Ranking antibody variants against a pentapeptide repeat protein

The target is a pentapeptide repeat-containing protein from Burkholderia pseudomallei.

Target sequence: MSTLSGNFFVLKNVDSDKILWQGIAASATAAIEAAVATGADLNGIDMCGFDLTGLSCGCAKMAGAEYKGATLRNANLAGSDFTGATFAGADLRGANFGGCVMKGANLSGAMVDEGTSFKGTEW

Starting antibody Fv, with its heavy and light chains each numbered sequentially: VH: QVQLVQSGAEVKKPGSSVKVSCKASGYISTDLLLHWVRQAPGQGLEWIGVISLEEELAAYNQKFKGRATITADKSTSTAYMELSSLRSEDTAVYYCARLFDEDEDEDDLGDVWGQGTLVTVSS VL: QIQLTQSPSSLSASVGDRVTITCSASSSNRWFYWYQQKPGKAPKAWIYKISNLASGVPSRFSGSGSGTDYTLTISSLQPEDFATYYCQQLTSTGLTFGGGTKVEIK

Predicted starting complex, target first:
Amino acid sequence: MSTLSGNFFVLKNVDSDKILWQGIAASATAAIEAAVATGADLNGIDMCGFDLTGLSCGCAKMAGAEYKGATLRNANLAGSDFTGATFAGADLRGANFGGCVMKGANLSGAMVDEGTSFKGTEW
Amino acid sequence: QVQLVQSGAEVKKPGSSVKVSCKASGYISTDLLLHWVRQAPGQGLEWIGVISLEEELAAYNQKFKGRATITADKSTSTAYMELSSLRSEDTAVYYCARLFDEDEDEDDLGDVWGQGTLVTVSS
Amino acid sequence: QIQLTQSPSSLSASVGDRVTITCSASSSNRWFYWYQQKPGKAPKAWIYKISNLASGVPSRFSGSGSGTDYTLTISSLQPEDFATYYCQQLTSTGLTFGGGTKVEIK
Repeated sequence: MSTLSGNFFVLKNVDSDKILWQGIAASATAAIEAAVATGADLNGIDMCGFDLTGLSCGCAKMAGAEYKGATLRNANLAGSDFTGATFAGADLRGANFGGCVMKGANLSGAMVDEGTSFKGTEW
Repeated sequence: QVQLVQSGAEVKKPGSSVKVSCKASGYISTDLLLHWVRQAPGQGLEWIGVISLEEELAAYNQKFKGRATITADKSTSTAYMELSSLRSEDTAVYYCARLFDEDEDEDDLGDVWGQGTLVTVSS
Repeated sequence: QIQLTQSPSSLSASVGDRVTITCSASSSNRWFYWYQQKPGKAPKAWIYKISNLASGVPSRFSGSGSGTDYTLTISSLQPEDFATYYCQQLTSTGLTFGGGTKVEIK
């Protein structure tokens, strides 16, 4: 017997009932990374409250994504599209948003520190 | 379309184990998830767990952790569900199923169920 | 620990009756489904995402939800509608079925 055990994840659009990705992964970060790796349109993905510490997924298509209360400490999101996304109350300390599109994004109450990068970000 | 064909009915004694197979054929996507669901006579449906056929990675309903083992052989496109320490209340029809098709551009993609496997546990 | 409380567990009705089945969930979300099952057959998806009819389901069926309470309604019961109906909810950690409602001929 060699089958590994993981957790079942269903990642959805926050406004519609559309399932954007479902599968089995070791962690929430692994699930999101797998979803991004499909090249799928993840616009509006609901990640509220997720622990995404150390997430590594640059160049993601995540316009309108919801990260309310999520933890994105030391995440690398460089080159991603976050047009209209919300990070309200999210922990962004150490996160790399370099080269992202952040037009209309809501960062109200988000935690940032000197490690958080917005270099080259379009607002 | 994927088709799901299950192994035949089994009669088992209390304390033994049963292993039910589910062979997928037809169109098999690399992201195929096979759910295992059981139904005791005259009773409702109960989710046991799910496996990714390609990744050979399983997740479980907490109720069945420690007794259920879901495995796959991707070379034969076959999933297995083994239930140990059988009791009379494990008497049920066991189904494998592909559920939750969200492709709005395809007009025929509902759920697909195997034919079911009756497992009878009697002394 | 996801719980779906479905009621009634059974009902008897005549052809032409309006039938309403309810299901209460422990959490609110839109990944809520109804299945129809006839004796000796596997379940069949009937209503998906609260209110969308699966392909081939007659328009006399409808689904609705408010908060954690969901309903399946048959506006005018037909002979082929006598079956057991199950609610089901999909969450980020798994899926749960309700206990079922058997709809029988009066």

All structures and binding effects described here are predicted by computation, and none is measured.

Round 1. Heavy Ile51, in CDR-H2, only grazes target Thr3 and Ile24. Should mutating heavy isoleucine 51 to valine be avoided? Prediction: No, it boosts binding over the start, and this variant becomes the working design. Valine grazes the same residues, but contacts change elsewhere. Heavy Glu56 gains a backbone-to-backbone hydrogen bond with target Leu4, the heavy Ala72 backbone bonds to target Thr3, and heavy Asp73 meets target Met1, while heavy Leu57 leaves target Ser5. The smaller side chain may let this region settle against the target's N-terminus.

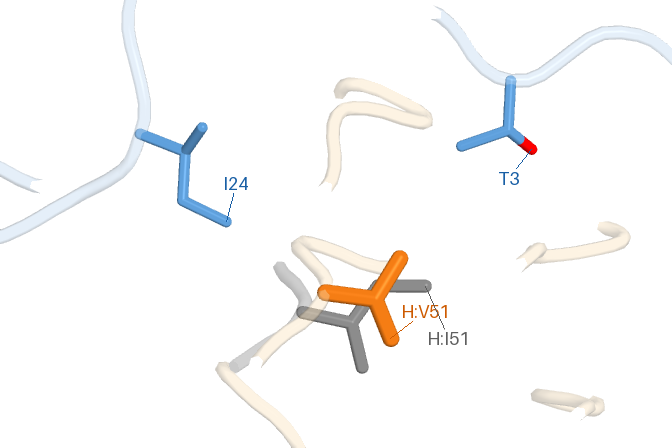
Heavy isoleucine 51 to valine, with the old side chain in gray, the new one in orange, and target Thr3 and Ile24 in blue. Each close-up shows one of several predicted models, with close polar atoms joined by dashes; only those that persist from model to model count as bonds in the text.

Round 2. Heavy Val51 makes only faint contact with target Thr3 and Ile24. Does mutating heavy valine 51 to tyrosine make a stronger binder than the working design? Prediction: No, a far weaker one, so valine stays. The variant cannot be placed reliably on the target, leaving its contacts unknown. A large aromatic ring probably does not fit here.

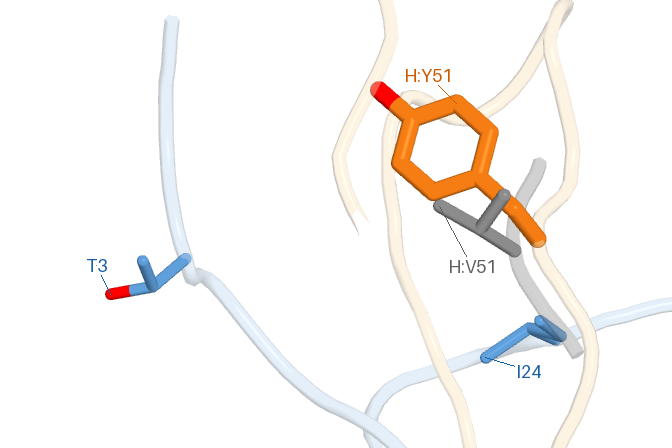
Heavy valine 51 to tyrosine, shown with target Thr3 and Ile24.

Round 3. Heavy Ser52, in CDR-H2, just brushes target Ile24. Compare the heavy serine 52 to arginine variant with the working design: which binds more tightly? Prediction: The working design does, and it is kept. Arginine hydrogen bonds to the backbone of target Gln22, and light Ser92 gains a backbone bond with target Val10. However, heavy Asp73 and Tyr80 lose target Met1, and light Trp31 no longer rests against target Asp17. Accommodating the long side chain may shift the binder at a cost the new bonds cannot repay.

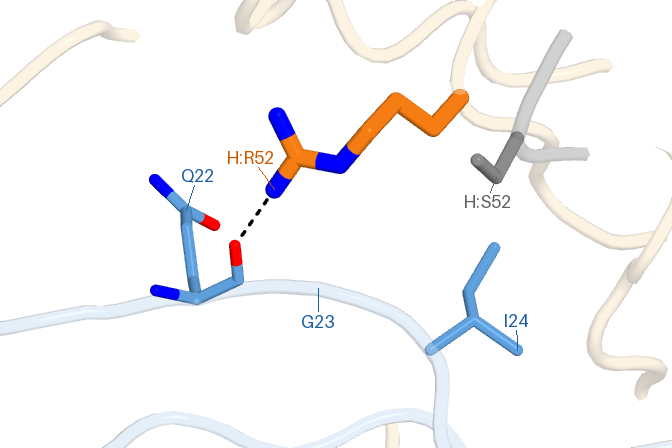
Heavy serine 52 to arginine, shown with target Gln22, Gly23 and Ile24.

Round 4. Light Leu90, in CDR-L3, lies against target Phe8 and Val10. Could you say whether light leucine 90 to threonine is a favourable change? Prediction: No, it is unfavourable for binding, and leucine stays. Threonine scarcely reaches either residue, and heavy Asp73 and Tyr80 lose target Met1. The shorter, more polar side chain probably covers this hydrophobic patch of the target's strand less well.

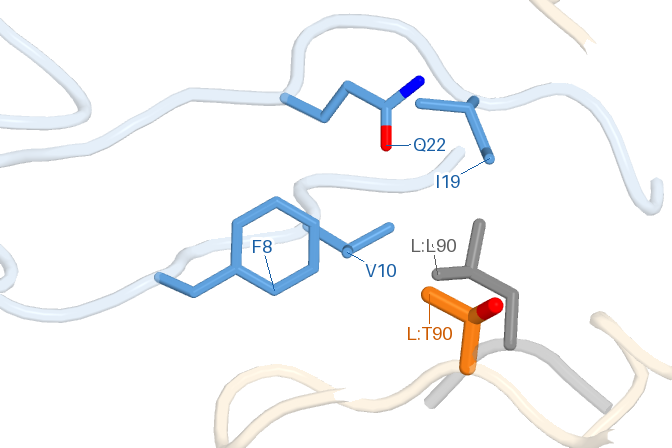
Light leucine 90 to threonine, shown with target Phe8, Val10, Ile19 and Gln22.

Round 5. Heavy Glu56, in CDR-H2, shares a backbone hydrogen bond with target Leu4. What does heavy glutamate 56 to tyrosine do to binding? Prediction: Nothing notable; binding holds steady, and glutamate is retained. Tyrosine keeps the bond, which involves only main-chain atoms and may explain the tolerance. Target Thr3 bonds to the backbone of heavy Ile70 instead of heavy Ala72, and light Leu95 reaches target Phe8. Packing is lost between heavy Tyr80 and target Met1, and between light Trp31 and target Asp17.

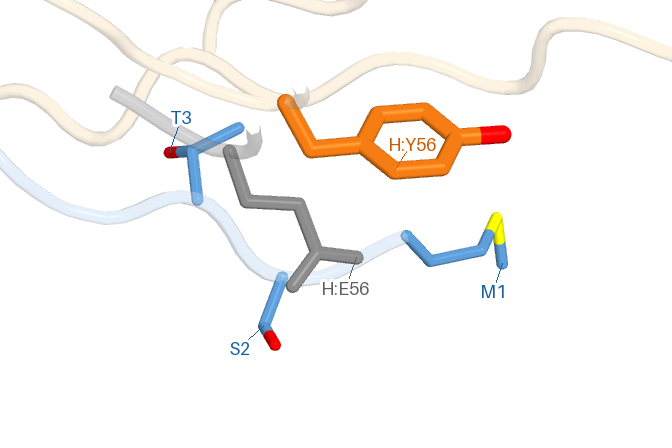
Heavy glutamate 56 to tyrosine, shown with target Met1, Ser2 and Thr3.

Round 6. Neither heavy Glu55, in CDR-H2, nor heavy Glu104, in CDR-H3, has a lasting contact with the target. Could heavy glutamate 55 to aspartate, together with heavy glutamate 104 to lysine, give a tighter hold? Prediction: Yes, a tighter hold, and both mutations join the working design. Neither new residue touches the target consistently, and heavy Glu102 loses target Ile19, so the contacts do not explain the gain. Reducing the negative charge of the very acidic CDR-H3 might help, but neither mutation is tested alone.

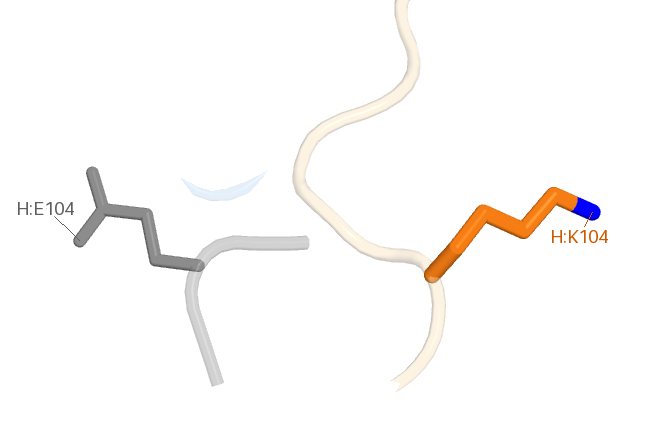
Heavy glutamate 104 to lysine, with the old binder laid onto the new pose and no target residue close enough to draw.

Round 7. Light Arg30, in CDR-L1, rests against target Asp17 and forms a salt bridge with it. Should light arginine 30 to lysine be avoided? Prediction: Not necessarily; it is neutral, and the working design keeps arginine. Lysine preserves both the packing and the salt bridge, suggesting that either long, positive side chain can serve.

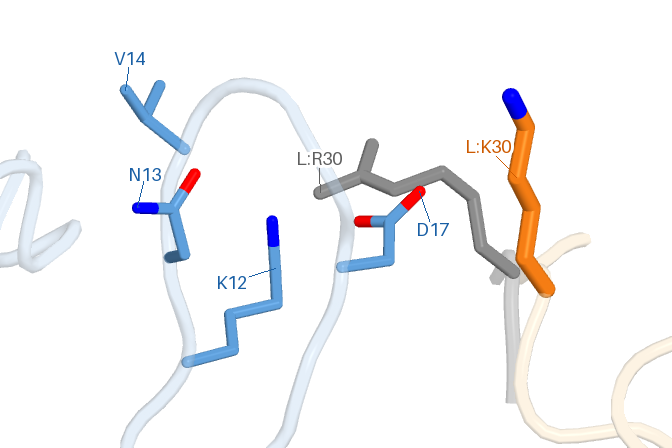
Light arginine 30 to lysine, shown with target Lys12, Asn13, Val14 and Asp17.

Round 8. Heavy Leu33, in CDR-H1, sits against target Gln22 and Gly23, while heavy Glu56 bonds backbone to backbone with target Leu4. Is a variant combining heavy leucine 33 to asparagine with heavy glutamate 56 to aspartate a stronger binder than the working design? Prediction: No, it is far weaker, and neither mutation is kept. No dependable bound arrangement emerges. Asparagine may forfeit leucine's nonpolar packing, or aspartate may disturb the backbone pairing even though tyrosine is tolerated there. This round cannot separate the two.

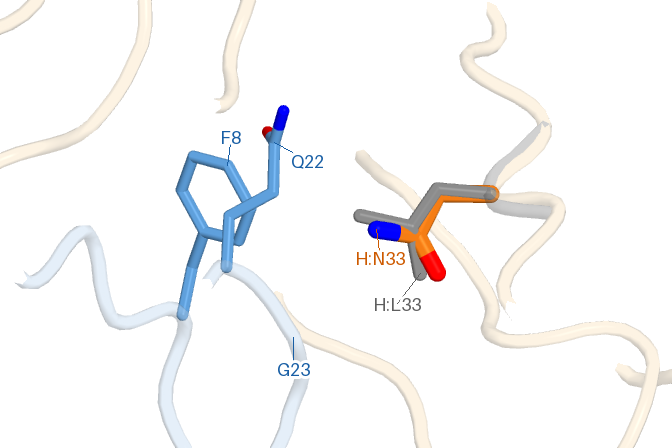
Heavy leucine 33 to asparagine, with the variant laid onto the earlier design's pose beside target Phe8, Gln22 and Gly23.

Round 9. Heavy Leu57, in CDR-H2, nestles against target Leu4 and Ile24. Compare the heavy leucine 57 to threonine variant with the working design: which binds more tightly? Prediction: The working design does, by a wide margin, so leucine stays. Threonine still touches both residues, and heavy His35 gains contact with target Phe8. Yet heavy Glu56 loses its backbone bond with target Leu4, and heavy Thr71 and Ala72 let go of target Thr3. Leucine's larger hydrophobic surface may help hold the target's N-terminal segment in place.

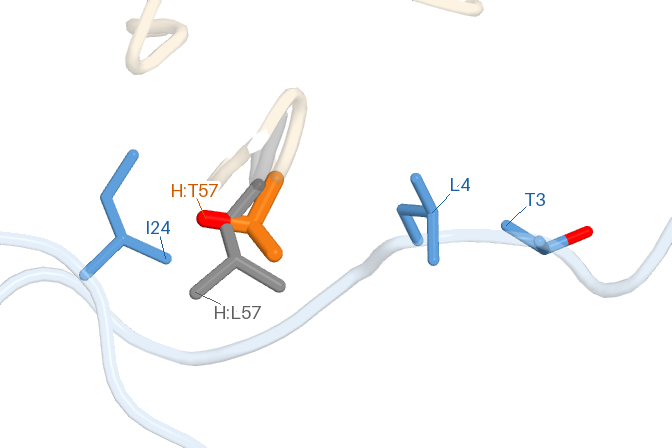
Heavy leucine 57 to threonine, shown with target Thr3, Leu4 and Ile24.

Round 10. Light Ser92, in CDR-L3, only skims target Phe8, Phe9 and Val10. Could you say whether light serine 92 to arginine is a favourable change? Prediction: Yes, it is highly favourable for binding, and it enters the working design. Arginine forms a salt bridge with target Asp46, hydrogen bonds to the backbones of target Asp46 and Cys48, and lies against target Phe50. Its own backbone pairs with that of target Val10. Heavy His35 and Trp47 also gain target Phe8, and the heavy Phe100 backbone bonds to target Gln22. Length and positive charge probably let arginine engage a target loop beyond serine's reach.

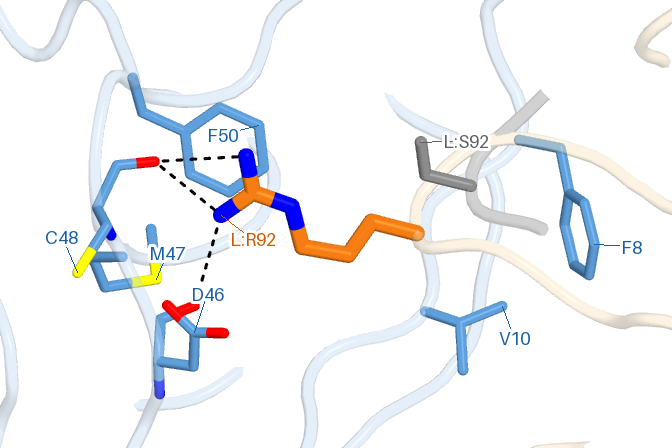
Light serine 92 to arginine, shown with target Phe8, Val10, Asp46, Met47, Cys48 and Phe50.

Round 11. Light Trp31, in CDR-L1, touches target Val10, Lys12 and Ile19 and hydrogen bonds to the backbone of target Asp17. Light Thr93, in CDR-L3, touches target Phe9. What does light tryptophan 31 to tyrosine, combined with light threonine 93 to histidine, do to binding? Prediction: It weakens binding greatly, and both mutations are dropped. Tyrosine keeps the hydrogen bond and contacts target Lys12, Asp17 and Ile19, but loses Val10. Histidine finds no stable partner on the target, and heavy His35, Trp47 and Val50 all lose target Phe8. Poorer packing along that strand is a plausible cause, though neither mutation can be singled out.

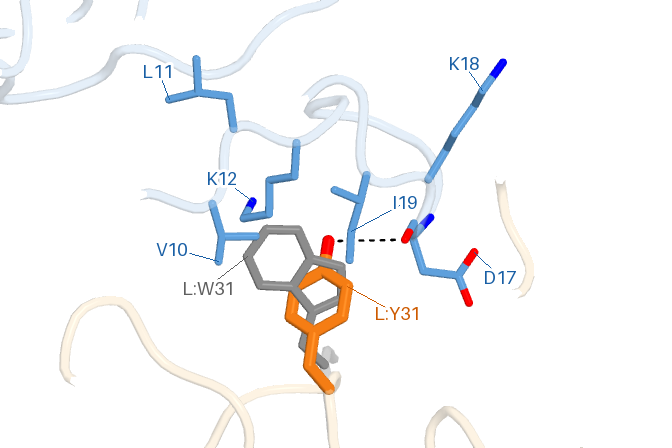
Light tryptophan 31 to tyrosine, shown with target residues including Val10, Lys12, Asp17 and Ile19.

Round 12. Heavy Ala59, in CDR-H2, sits against target Asn7, Phe8 and Ile24. Could heavy alanine 59 to tryptophan give a tighter hold? Prediction: No, a much looser one, so alanine stays. Tryptophan touches the same residues plus target Gly6, but heavy His35 and Trp47 lose target Phe8, and heavy Glu56 loses its backbone bond with target Leu4. The bulky ring probably wedges apart surfaces that alanine allows to meet.

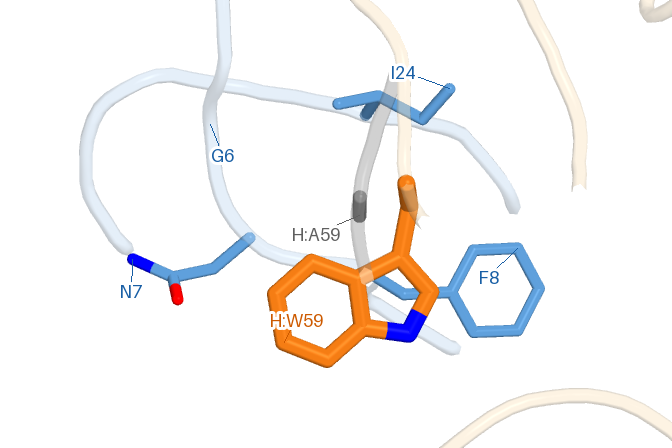
Heavy alanine 59 to tryptophan, shown with target Gly6, Asn7, Phe8 and Ile24.

Round 13. Light Trp31 lies against target Val10, Lys12 and Ile19 and bonds to the target Asp17 backbone. Should light tryptophan 31 to glutamine be avoided? Prediction: Not necessarily; binding is about the same, and the working design keeps tryptophan. Glutamine retains the hydrogen bond and the contact with target Ile19, while light Asn29 gains a hydrogen bond to target Lys12. Heavy Tyr80 loses target Met1, and the bonds from heavy Phe100 to target Gln22 and from light Lys49 to target Asp17 disappear. An aromatic ring seems dispensable here, perhaps because the new polar contact offsets the losses.

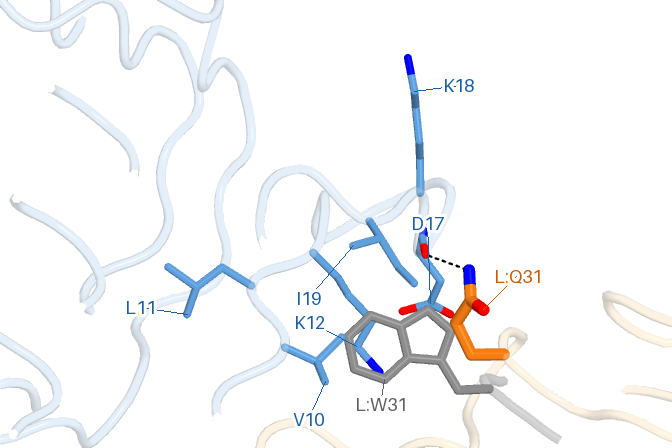
Light tryptophan 31 to glutamine, shown with target residues including Val10, Lys12, Asp17 and Ile19.

Round 14. Heavy His35, in CDR-H1, rests against target Phe8. Is the heavy histidine 35 to tryptophan variant a stronger binder than the working design? Prediction: No, it is far weaker, and histidine stays. Tryptophan still meets target Phe8, but heavy Trp47 loses that residue and light Thr93 loses target Phe9. The larger ring likely crowds the space around target Phe8.

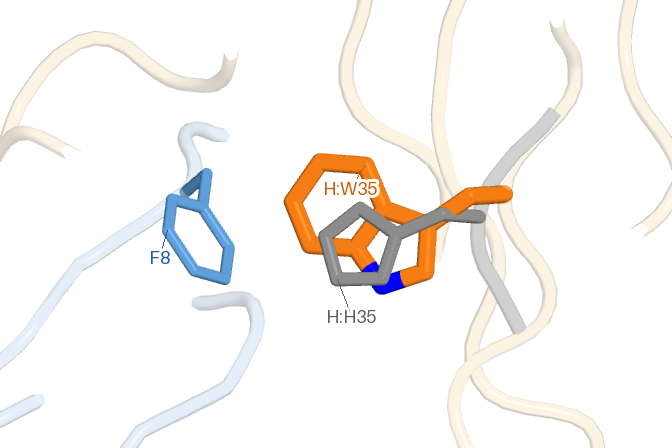
Heavy histidine 35 to tryptophan, shown with target Phe8.

The best design overall is the working design from round 10. It carries heavy isoleucine 51 to valine, heavy glutamate 55 to aspartate, heavy glutamate 104 to lysine and light serine 92 to arginine. It is predicted to bind far better than the start, with a confidently modelled interface.

Final sequence: VH: QVQLVQSGAEVKKPGSSVKVSCKASGYISTDLLLHWVRQAPGQGLEWIGVVSLEDELAAYNQKFKGRATITADKSTSTAYMELSSLRSEDTAVYYCARLFDEDKDEDDLGDVWGQGTLVTVSS VL: QIQLTQSPSSLSASVGDRVTITCSASSSNRWFYWYQQKPGKAPKAWIYKISNLASGVPSRFSGSGSGTDYTLTISSLQPEDFATYYCQQLTRTGLTFGGGTKVEIK

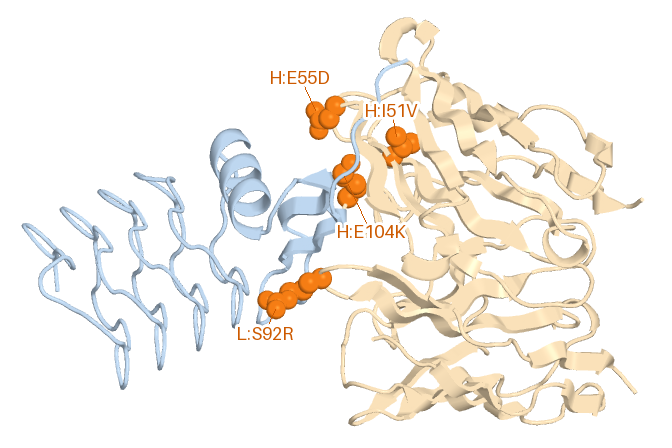
The whole final complex, with the target in pale blue, the binder in pale orange, and side chains that differ from the start as orange spheres.

What does this target want from a binder? The predictions favour a snug, largely hydrophobic fit around target Phe8, Val10 and Ile24. Heavy His35, Trp47, Val50, Leu57 and Ala59 provide it, along with light Leu90. Beside this patch, the backbones of heavy Glu56 and Ala58 pair with the target's N-terminal segment, heavy framework residues meet target Met1 and Thr3, and heavy Leu33 and Phe100 contact target Gln22. Compact side chains are preferred at heavy 51, 52 and 59.

On the light chain, the predictions favour arginine at 92, reaching the target loop around Asp46. Either arginine or lysine suits light 30 opposite target Asp17, and either tryptophan or glutamine supplies the hydrogen bond at light 31. Heavy Asp55 and Lys104 are favoured as a pair, without steady contacts of their own.

The predictions argue against bulky replacements at heavy 35, 51, 52 and 59, and against threonine in place of leucine at heavy 57 or light 90. They also disfavour heavy Asn33 combined with Asp56, and light Tyr31 combined with His93. Added bulk fares best where it reaches new partners while preserving the packing around target Phe8 and the contacts along the target's N-terminus.